The target is a rhodanese domain-containing protein from Bacteroidota, and the sequence here may cover only one domain of it. Its partner is a helical minibinder of 69 residues.

Target sequence: MKKLLFVKISLLLLTSFCTFHTSAQKPVNWTDKQLMQPSELADIMKNKTSNVVIISVGPFNTIPGAINVGMVSEKENMDKFKTQLNALKKDAKIVVYCGCCPYEHCPNVRPAIDVLKEMQFTNFYLLNLPDNLKIDWINKGYPVTE

Starting binder: SGSFNRFRDQYMEYLAEMEPEEAINRFEDMMDVQGHQMTPEQREEMERSLEEVFPGDPEFARLRRERQQ

The predicted pose of the binder on its target:
């Protein structure tokens, strides 16, 4: 009885792994309400309707006024990120972005969000760049550094 | 340059998950946006690395040839 049940469980797990492997995405650590739309950020920047702290956690500086800490998947840059966060109030409006690639693939977004949660920030967002900076920011006519 | 090399390697792993034409489109988008923040040597390394993402793939080779003319 145990060996037959074990075989059935193993076959179910194997089938589930195959199905999960072919269709599943890496789990996200943000909620939909924590996704800030590019148009919202661009409006805040244009009209100065609220204070926002923009932090690039990726390899490049593209959005004007952003604090650039570098790829936070690297310890040195994660330490820079934590140093910048230590200077902010816990309710500061913070927007992070990577921008090199879809944020679901980016190695920097999930560690950045984990740190924001661990440090008890309550008003943070991921900039919603589902494809890349060109498609979701630049082609929409939003400002870039230069 | 170690940070750039790690970015390059991570980015190529991302491109390898998609079809050749989509990978080329995404690469061109990234270079259009970010290429000015790279040295000429870094831009050349990005191009060389892209050529290795689909080794021996005839569709990739054809598409690259067509777009570089």
């Amino acid at each position: 009885m145990k060996k037959l049940l074990f075989v059935k469980i193993s076959l179910l797990l194997l089938t589930s792994f195959c199905t999960f492997h072919t269709s599943a995405q890496k789990p996200v650590n943000w909620t939909d309400k924590q996704l800030m739309q590019p148009s919202e950020l661009a409006d805040i920047m244009k009209n100065k309707t609220s204070n926002v702290v923009i932090i690039s956690v990726g390899p490049f500086n593209t959005i004007p006024g952003a604090i650039n800490v570098g790829m936070v998947s690297e310890k040195e840059n994660m330490d820079k990120f934590k140093t910048q966060l230590n200077a902010l109030k816990k309710d500061a409006k913070i927007v992070v972005y990577c921008g090199c690639c879809p944020y679901e693939h980016c190695p920097n977004v999930r560690p950045a969000i984990d740190v924001l949660k661990e440090m008890q920030f309550t008003n943070f967002y991921l900039l919603n760049l589902p494809d890349n900076l060109k498609i979701d920011w630049i082609n929409k006519g939003y400002p870039v550094t230069e | 340059s170690g940070s750039f090399n790690r970015f390059r390697d991570q980015y190529m792993e991302y491109l390898a998950e998609m079809e050749p034409e989509e990978a080329i489109n995404r690469f061109e988008d990234m270079m259009d946006v970010q290429g000015h923040q790279m040295t000429p040597e870094q831009r050349e390394e990005m191009e060389r690395s892209l050529e290795e993402v689909f080794p021996g793939d005839p569709e990739f080779a054809r598409l690259r040839r067509e777009r570089q003319q």

The site is built from loops and short helical stretches. It includes a nonpolar patch at Pro59, Phe60 and Met71, the polar Ser73 and Glu74, a segment from Cys100 to Asn108, and another from Asp131 to Ile138. The binder's first helix lies along Met71, Glu74 and the Cys100 segment, while its second reaches from Phe60 to the Asp131 segment.

All structures here are models, so read every effect on binding as computed rather than measured. Each step makes replacements in the binder and compares the result with the baseline, the best design up to that point.

## Step 1

Problem: Does R6K/V33A/H36R strengthen or weaken the complex?

Solution: It is predicted to weaken it. Lys6 still rests against target Glu74 but lacks arginine's salt bridge. Ala33 keeps target Lys134 and falls short of Ile138, while position 36 only grazes target Glu146 with either side chain. Binder Arg26 also loses its hydrogen bond to the backbone of target Asp131. Shorter side chains at 6 and 33 plausibly leave the interface looser. The starting design remains the baseline.

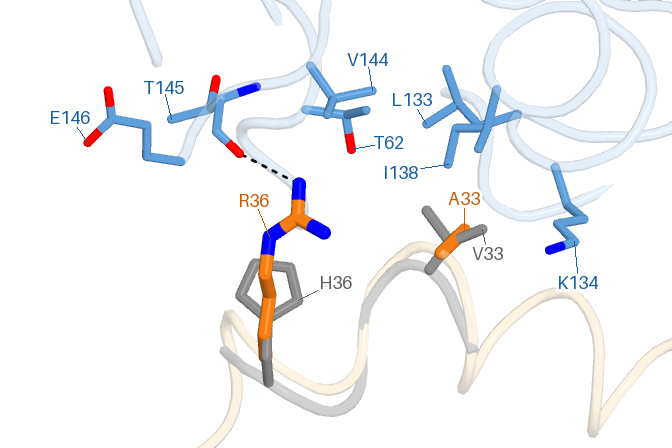
V33A and H36R near target Lys134, Ile138 and Glu146, with old side chains gray, new ones orange and target residues blue. Here and below, any dashes link polar atoms that lie close in one sampled model; the text follows the consensus of the predictions, so the two can differ.

## Step 2

Problem: Suppose L15A/R26Q/V33I is introduced. What happens to binding?

Solution: Predicted binding increases. Valine at 33 touches target Lys134 and Ile138; isoleucine, one carbon larger, reaches Phe60 and Leu133 too, apparently filling this nonpolar hollow better. Gln26 gives up the salt bridge to target Asp131 but keeps the backbone hydrogen bond, adds another to Asn132 and leans on Pro102. Position 15 has no lasting target contact. The binder shifts, and its Gln10 gains target Met71 and Ser73. No single replacement can claim the gain, and all three enter the baseline.

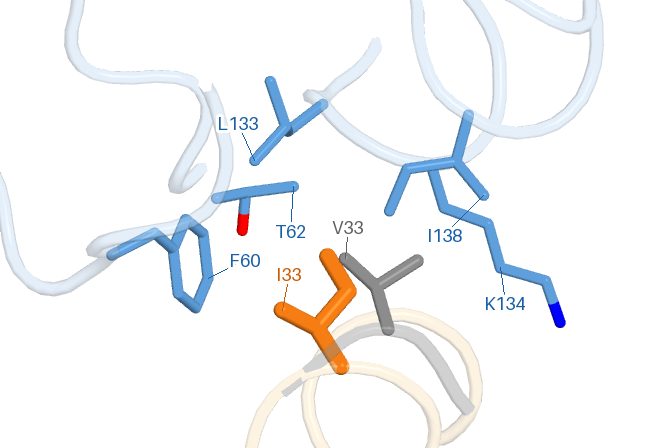
V33I among target Phe60, Leu133, Lys134 and Ile138.

## Step 3

Problem: True or false: Q10N/Q26A would cost the binder some of its hold on the target.

Solution: True; the predicted loss is large. The variant cannot be placed reliably, so only the old contacts offer clues. Gln10 lies against target Met71 and Pro107 and hydrogen-bonds to Ser73, a reach that asparagine may lack. Alanine has no amide to make Gln26's bonds to target Asp131 and Asn132. The baseline stands.

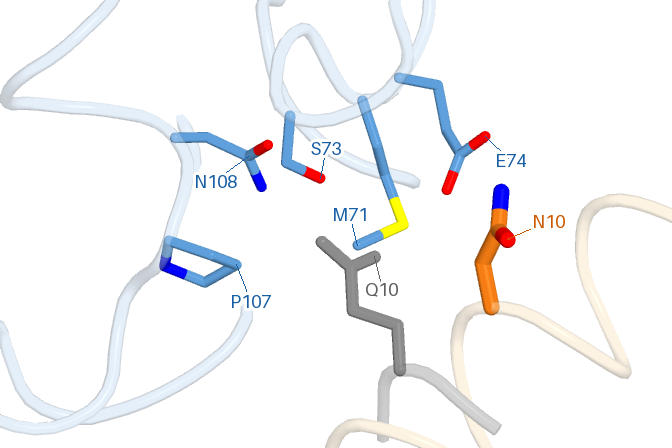
Q10N near target Met71, Ser73 and Pro107.

## Step 4

Problem: After F7T/I33Y, how well does this binder bind?

Solution: Probably far less well, by prediction. Thr7 keeps target Pro59 and trades Met71 for Phe60. Tyr33 keeps target Lys134 and Ile138 but loses Phe60 and Leu133, suggesting that its rigid ring cannot settle where isoleucine does. Binder Gln34 also loses its hydrogen bond to the backbone of target Pro59. Neither replacement is kept.

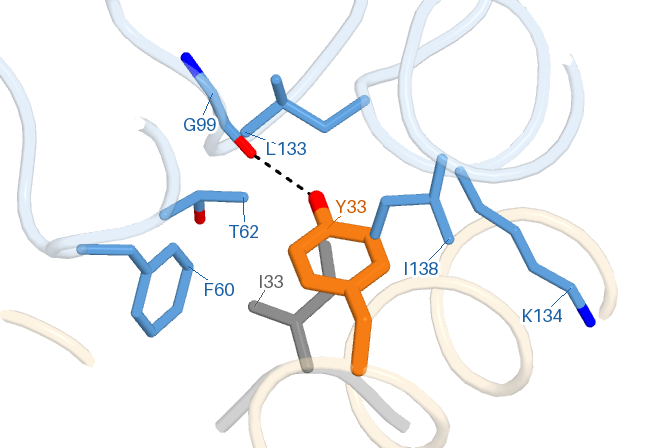
I33Y beside target Phe60, Leu133, Lys134 and Ile138.

## Step 5

Problem: Is binding lost with E17A/D29E?

Solution: Yes, predicted binding declines sharply, and the models yield no trustworthy arrangement. Alanine cannot make Glu17's hydrogen bond to target His105. Asp29 hydrogen-bonds to target Asn132 and forms a salt bridge with Lys134; glutamate keeps the charge but may carry it too far out. The two effects cannot be separated, and the baseline is unchanged.

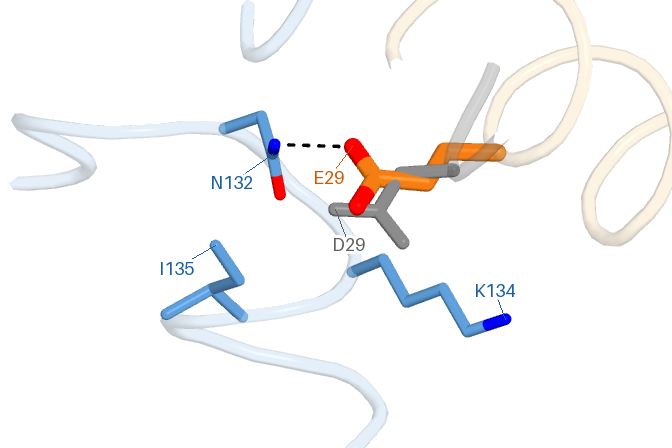
D29E near target Asn132, Lys134 and Ile135.

## Step 6

Problem: How does Q10Y/E17S/D32Q alter the way the binder recognizes the target?

Solution: Predicted recognition worsens. Tyr10 keeps target Pro107 and gains Cys100, but drops Met71 and the hydrogen bond to Ser73. Ser17 only brushes target His105, which glutamate had bonded. Neutral Gln32 turns a salt bridge with target Lys134 into a hydrogen bond, and binder Asp29 loses its bridge to that lysine too. These polar losses seem to outweigh a new contact between binder Phe7 and target Phe60. The baseline stays.

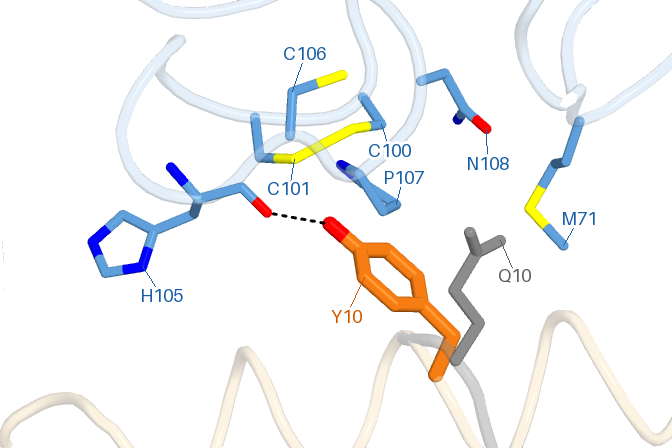
Q10Y near target Met71, Cys100 and Pro107.

## Step 7

Problem: Does Y14F/D29H/Q34L strengthen or weaken the complex?

Solution: It weakens it greatly in the models. Phe14 stays against target Cys101 and His105 and adds Pro102, but has no hydroxyl to bond to the Cys100 backbone. Leu34 touches target Pro59 and Phe60 but likewise forfeits a backbone bond, to Pro59. His29 still bonds to target Asn132 and gains Ile135, yet loses the Lys134 salt bridge. Added surface contact apparently cannot repay the lost polar links. Nothing carries forward.

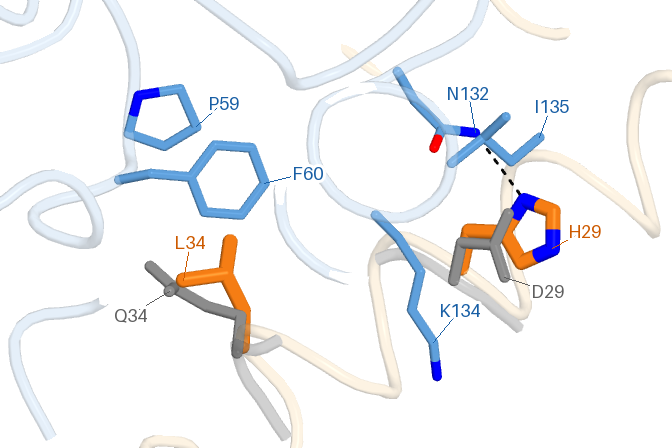
D29H and Q34L with target Pro59, Phe60, Asn132 and Lys134.

## Step 8

Problem: Suppose R6Y/D29G is introduced. What happens to binding?

Solution: Predicted binding decreases steeply, with no dependable placement of the binder. Tyrosine removes the positive charge beside target Glu74. Glycine removes the side chain linking position 29 to target Asn132 and Lys134, and its flexibility may also loosen the second helix. The baseline holds.

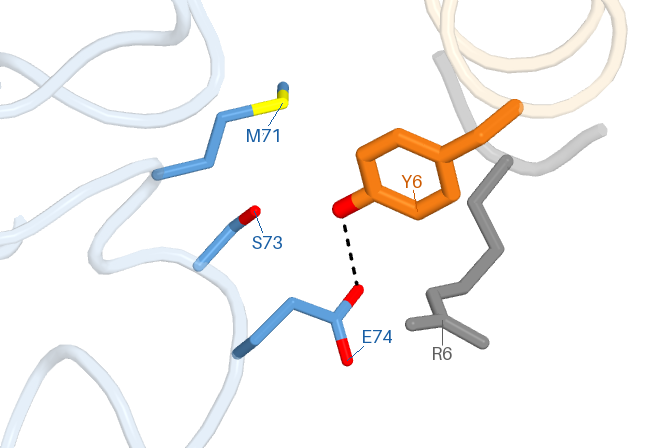
R6Y near target Met71, Ser73 and Glu74.

## Step 9

Problem: True or false: E22K/Q34E would cost the binder some of its binding.

Solution: True, binding is predicted to fall. Glu22 only skims target Pro102 and His105, and Lys22 makes no lasting contact. Glu34 still lies against target Phe60 but loses the hydrogen bond to the Pro59 backbone. A likely reason is that glutamine's amide can donate a hydrogen to a backbone carbonyl, whereas a carboxylate cannot. Both replacements are dropped.

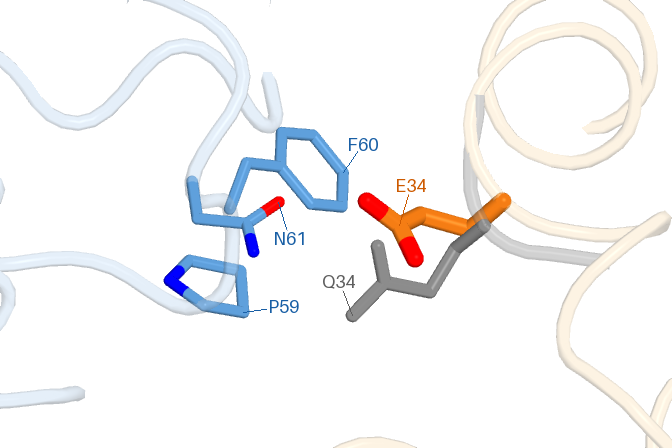
Q34E beside target Pro59, Phe60 and Asn61.

## Step 10

Problem: After F7L/E17F, how well does this binder bind?

Solution: Probably better than before, according to the prediction. The contacts do not explain why. Leu7 keeps target Pro59 but lets go of Met71, Phe17 merely grazes target His105 where glutamate made a hydrogen bond, and binder Asp29 loses its salt bridge to target Lys134. Evidently the design can do without these interactions. Both replacements join the baseline.

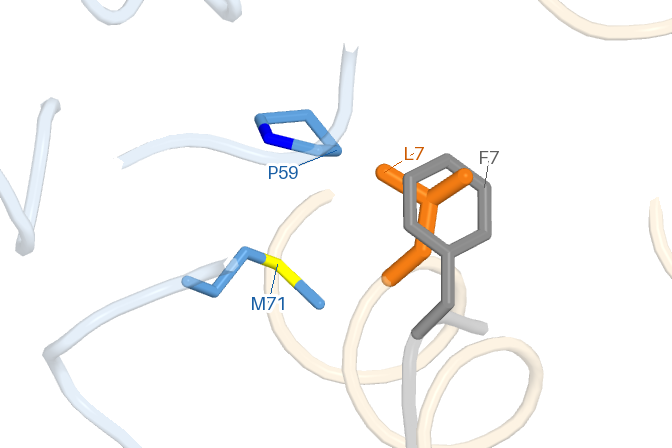
F7L next to target Pro59 and Met71.

## Step 11

Problem: Is binding lost with Q26N/Q34Y/S49E?

Solution: Yes, the expected decline is large. Gln26 rests on target Pro102 and hydrogen-bonds to Asn132; Asn26, one carbon shorter, only brushes them. Tyr34 lies against target Pro59 and Phe60 without glutamine's backbone bond. Position 49, in the third helix, has no stable target contact either way. Losing well-placed amides is the likeliest cause, and the baseline stays.

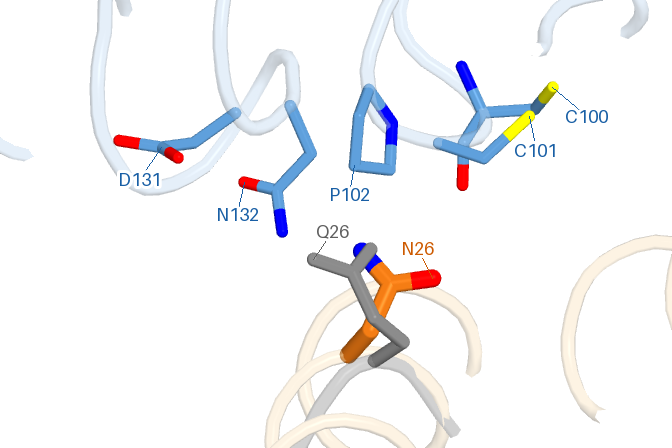
Q26N near target Pro102, Asp131 and Asn132.

## Step 12

Problem: How does Q26H/I33M alter recognition of the target?

Solution: Modeled recognition worsens greatly, though the contacts reveal little reason. His26 keeps target Pro102 and the Asn132 hydrogen bond and adds Asp131. Met33 touches the same target residues as isoleucine. Binder Asp29 even regains its salt bridge to target Lys134, while binder Met18 leaves target His105. Perhaps flexible methionine or the histidine ring fits less snugly. Neither is kept.

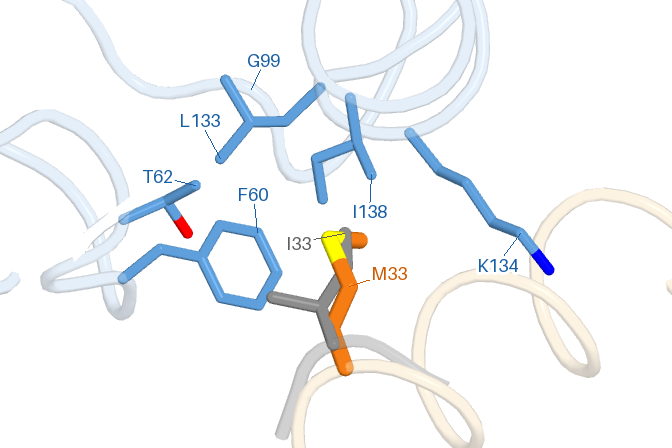
I33M among target Phe60, Leu133, Lys134 and Ile138.

## Step 13

Problem: Does S3D/Q26V/I33L strengthen or weaken the complex?

Solution: It is predicted to weaken it severely, and the binder's position becomes uncertain. Ser3 has only a glancing contact with target Met71. Valine cannot supply Gln26's hydrogen bond to target Asn132. Leucine matches isoleucine in size but branches farther from the backbone, which may suit the hollow by target Phe60 and Leu133 less well. The baseline is retained.

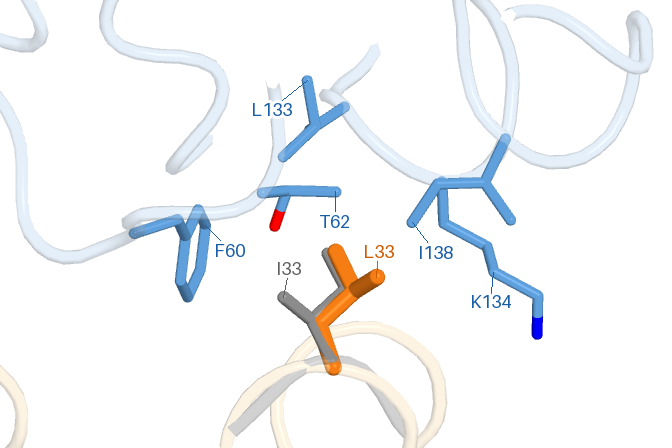
I33L, laid onto the earlier design's pose, with target Phe60, Leu133, Lys134 and Ile138.

## Step 14

Problem: Suppose A15L/F17E is introduced. What happens to binding?

Solution: Predicted binding decreases a great deal, although both replacements restore starting residues. Position 15 still has no lasting target contact, and Glu17, like phenylalanine, only grazes target His105, without recovering its hydrogen bond. Binder Leu7 loses target Pro59. Leu15 might alter how the first helix sits, but the contacts do not account for so large a drop. The baseline stands.

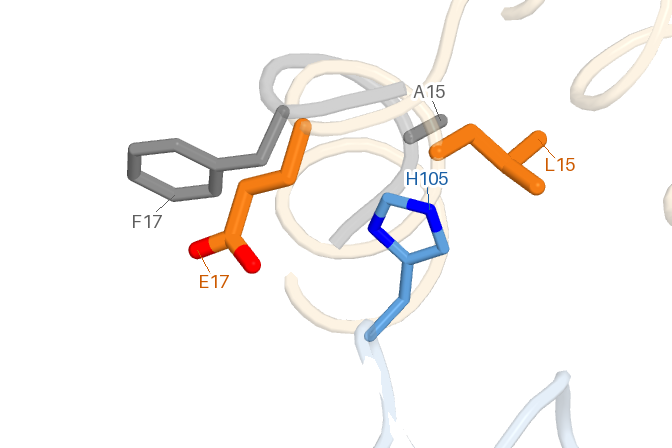
F17E and A15L with target His105, the old binder laid onto the new pose.

## Step 15

Problem: True or false: Y14F/I33D would cost the binder some of its binding.

Solution: True; the computed loss is large, and no credible arrangement emerges. Phe14 again lacks the hydroxyl that bonds to the backbone of target Cys100. Asp33 would put a charge among target Phe60, Leu133 and Ile138, where shedding its water is probably costly even with Lys134 nearby. Neither replacement goes forward.

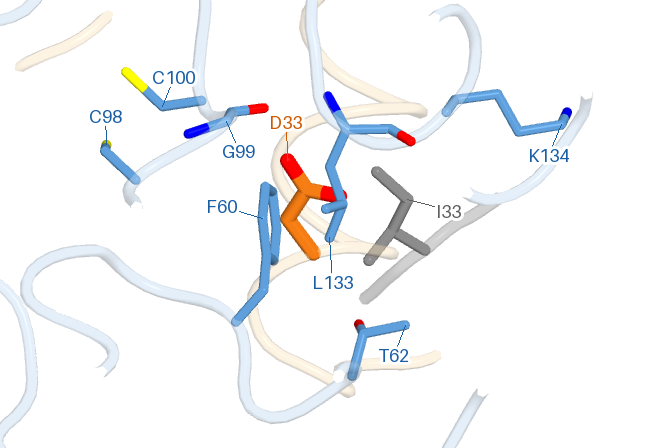
I33D, laid onto the earlier design's pose, with target Phe60, Leu133 and Lys134.

## Step 16

Problem: After Y11H/F17E, how well does this binder bind?

Solution: Probably better than before, the models suggest. Glu17 now hydrogen-bonds to target His105, which phenylalanine only brushed. Position 11 has no lasting target contact with either residue, and binder Arg6 loses a salt bridge to target Glu74. Since F17E also appears in step 14, with the opposite result, its value seems to depend on neighboring positions, with His11 and Ala15 perhaps acting indirectly. This design becomes the baseline.

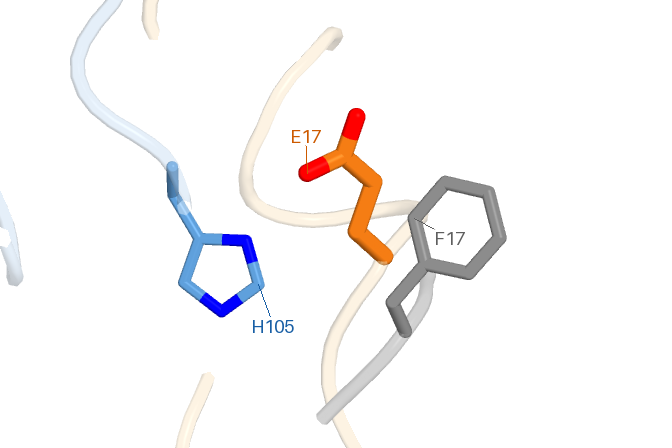
F17E beside target His105.

## Step 17

Problem: Is binding lost with R6Y/L7N?

Solution: Yes, predicted binding declines heavily. Tyr6 loses arginine's contact with target Glu74. Asn7 hydrogen-bonds to Glu74 instead, abandoning leucine's contact with target Pro59. Binder Gln10 and Tyr14 lose their hydrogen bonds to target Asn108 and the Cys100 backbone, suggesting that the first helix is reseated. New salt bridges, from binder Glu17 to target Lys26 and binder Asp29 to target Lys134, do not compensate. The baseline is unchanged.

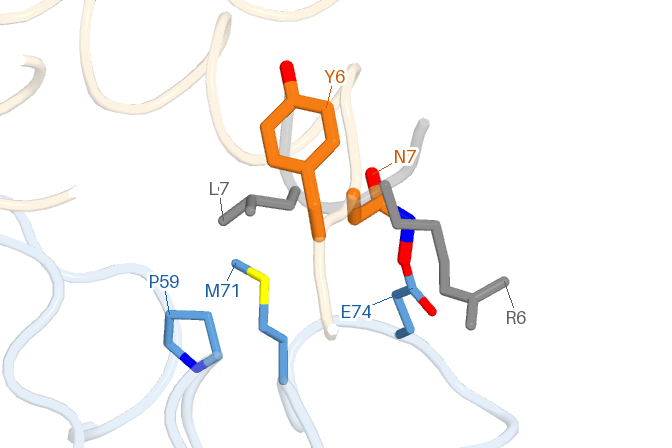
L7N and R6Y near target Pro59, Met71 and Glu74.

## The resulting design

The best design overall comes from step 16. It carries F7L/Y11H/L15A/R26Q/V33I, with position 17 back at glutamate. Its interface is modeled with confidence, and its predicted binding is far better than that of the start.

Final binder: SGSFNRLRDQHMEYAAEMEPEEAINQFEDMMDIQGHQMTPEQREEMERSLEEVFPGDPEFARLRRERQQ

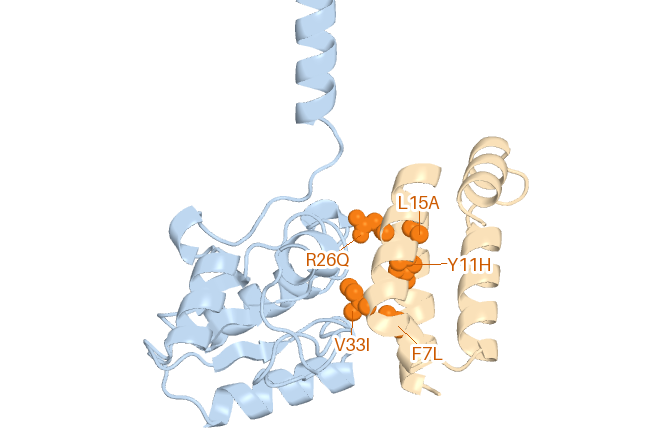
The whole final complex, target pale blue and binder pale orange, with side chains that differ from the start as orange spheres.

## What this target wants

Because replacements always come in groups, these preferences are inferences. On the binder's second helix, the predictions favor isoleucine at 33, filling the hollow formed by target Phe60, Leu133, Lys134 and Ile138. They favor glutamine at 26 to reach target Pro102 and Asn132, and at 34 to bond to the Pro59 backbone. Aspartates at 29 and 32 suit target Asn132 and Lys134, and binder Met30 adds contact with target Phe60.

On the first helix, they favor Arg6 beside target Glu74, a nonpolar residue such as Leu7 against target Pro59, Gln10 bonding to target Ser73 and Asn108, and Tyr14 with its hydroxyl on the target Cys100 backbone. Binder Glu17 and Met18 meet target His105, though position 17 depends on context and also accepts phenylalanine. His11 and Ala15 accompany gains without steadily touching the target.

The predictions argue against shrinking, enlarging, reshaping or charging the side chain at 33, shortening the glutamines at 10 and 26, replacing Asp29, and giving up the backbone hydrogen bonds from 14 and 34. An extra salt bridge or broader contact is no guarantee of better predicted binding; side chains of the right length and shape appear to matter more.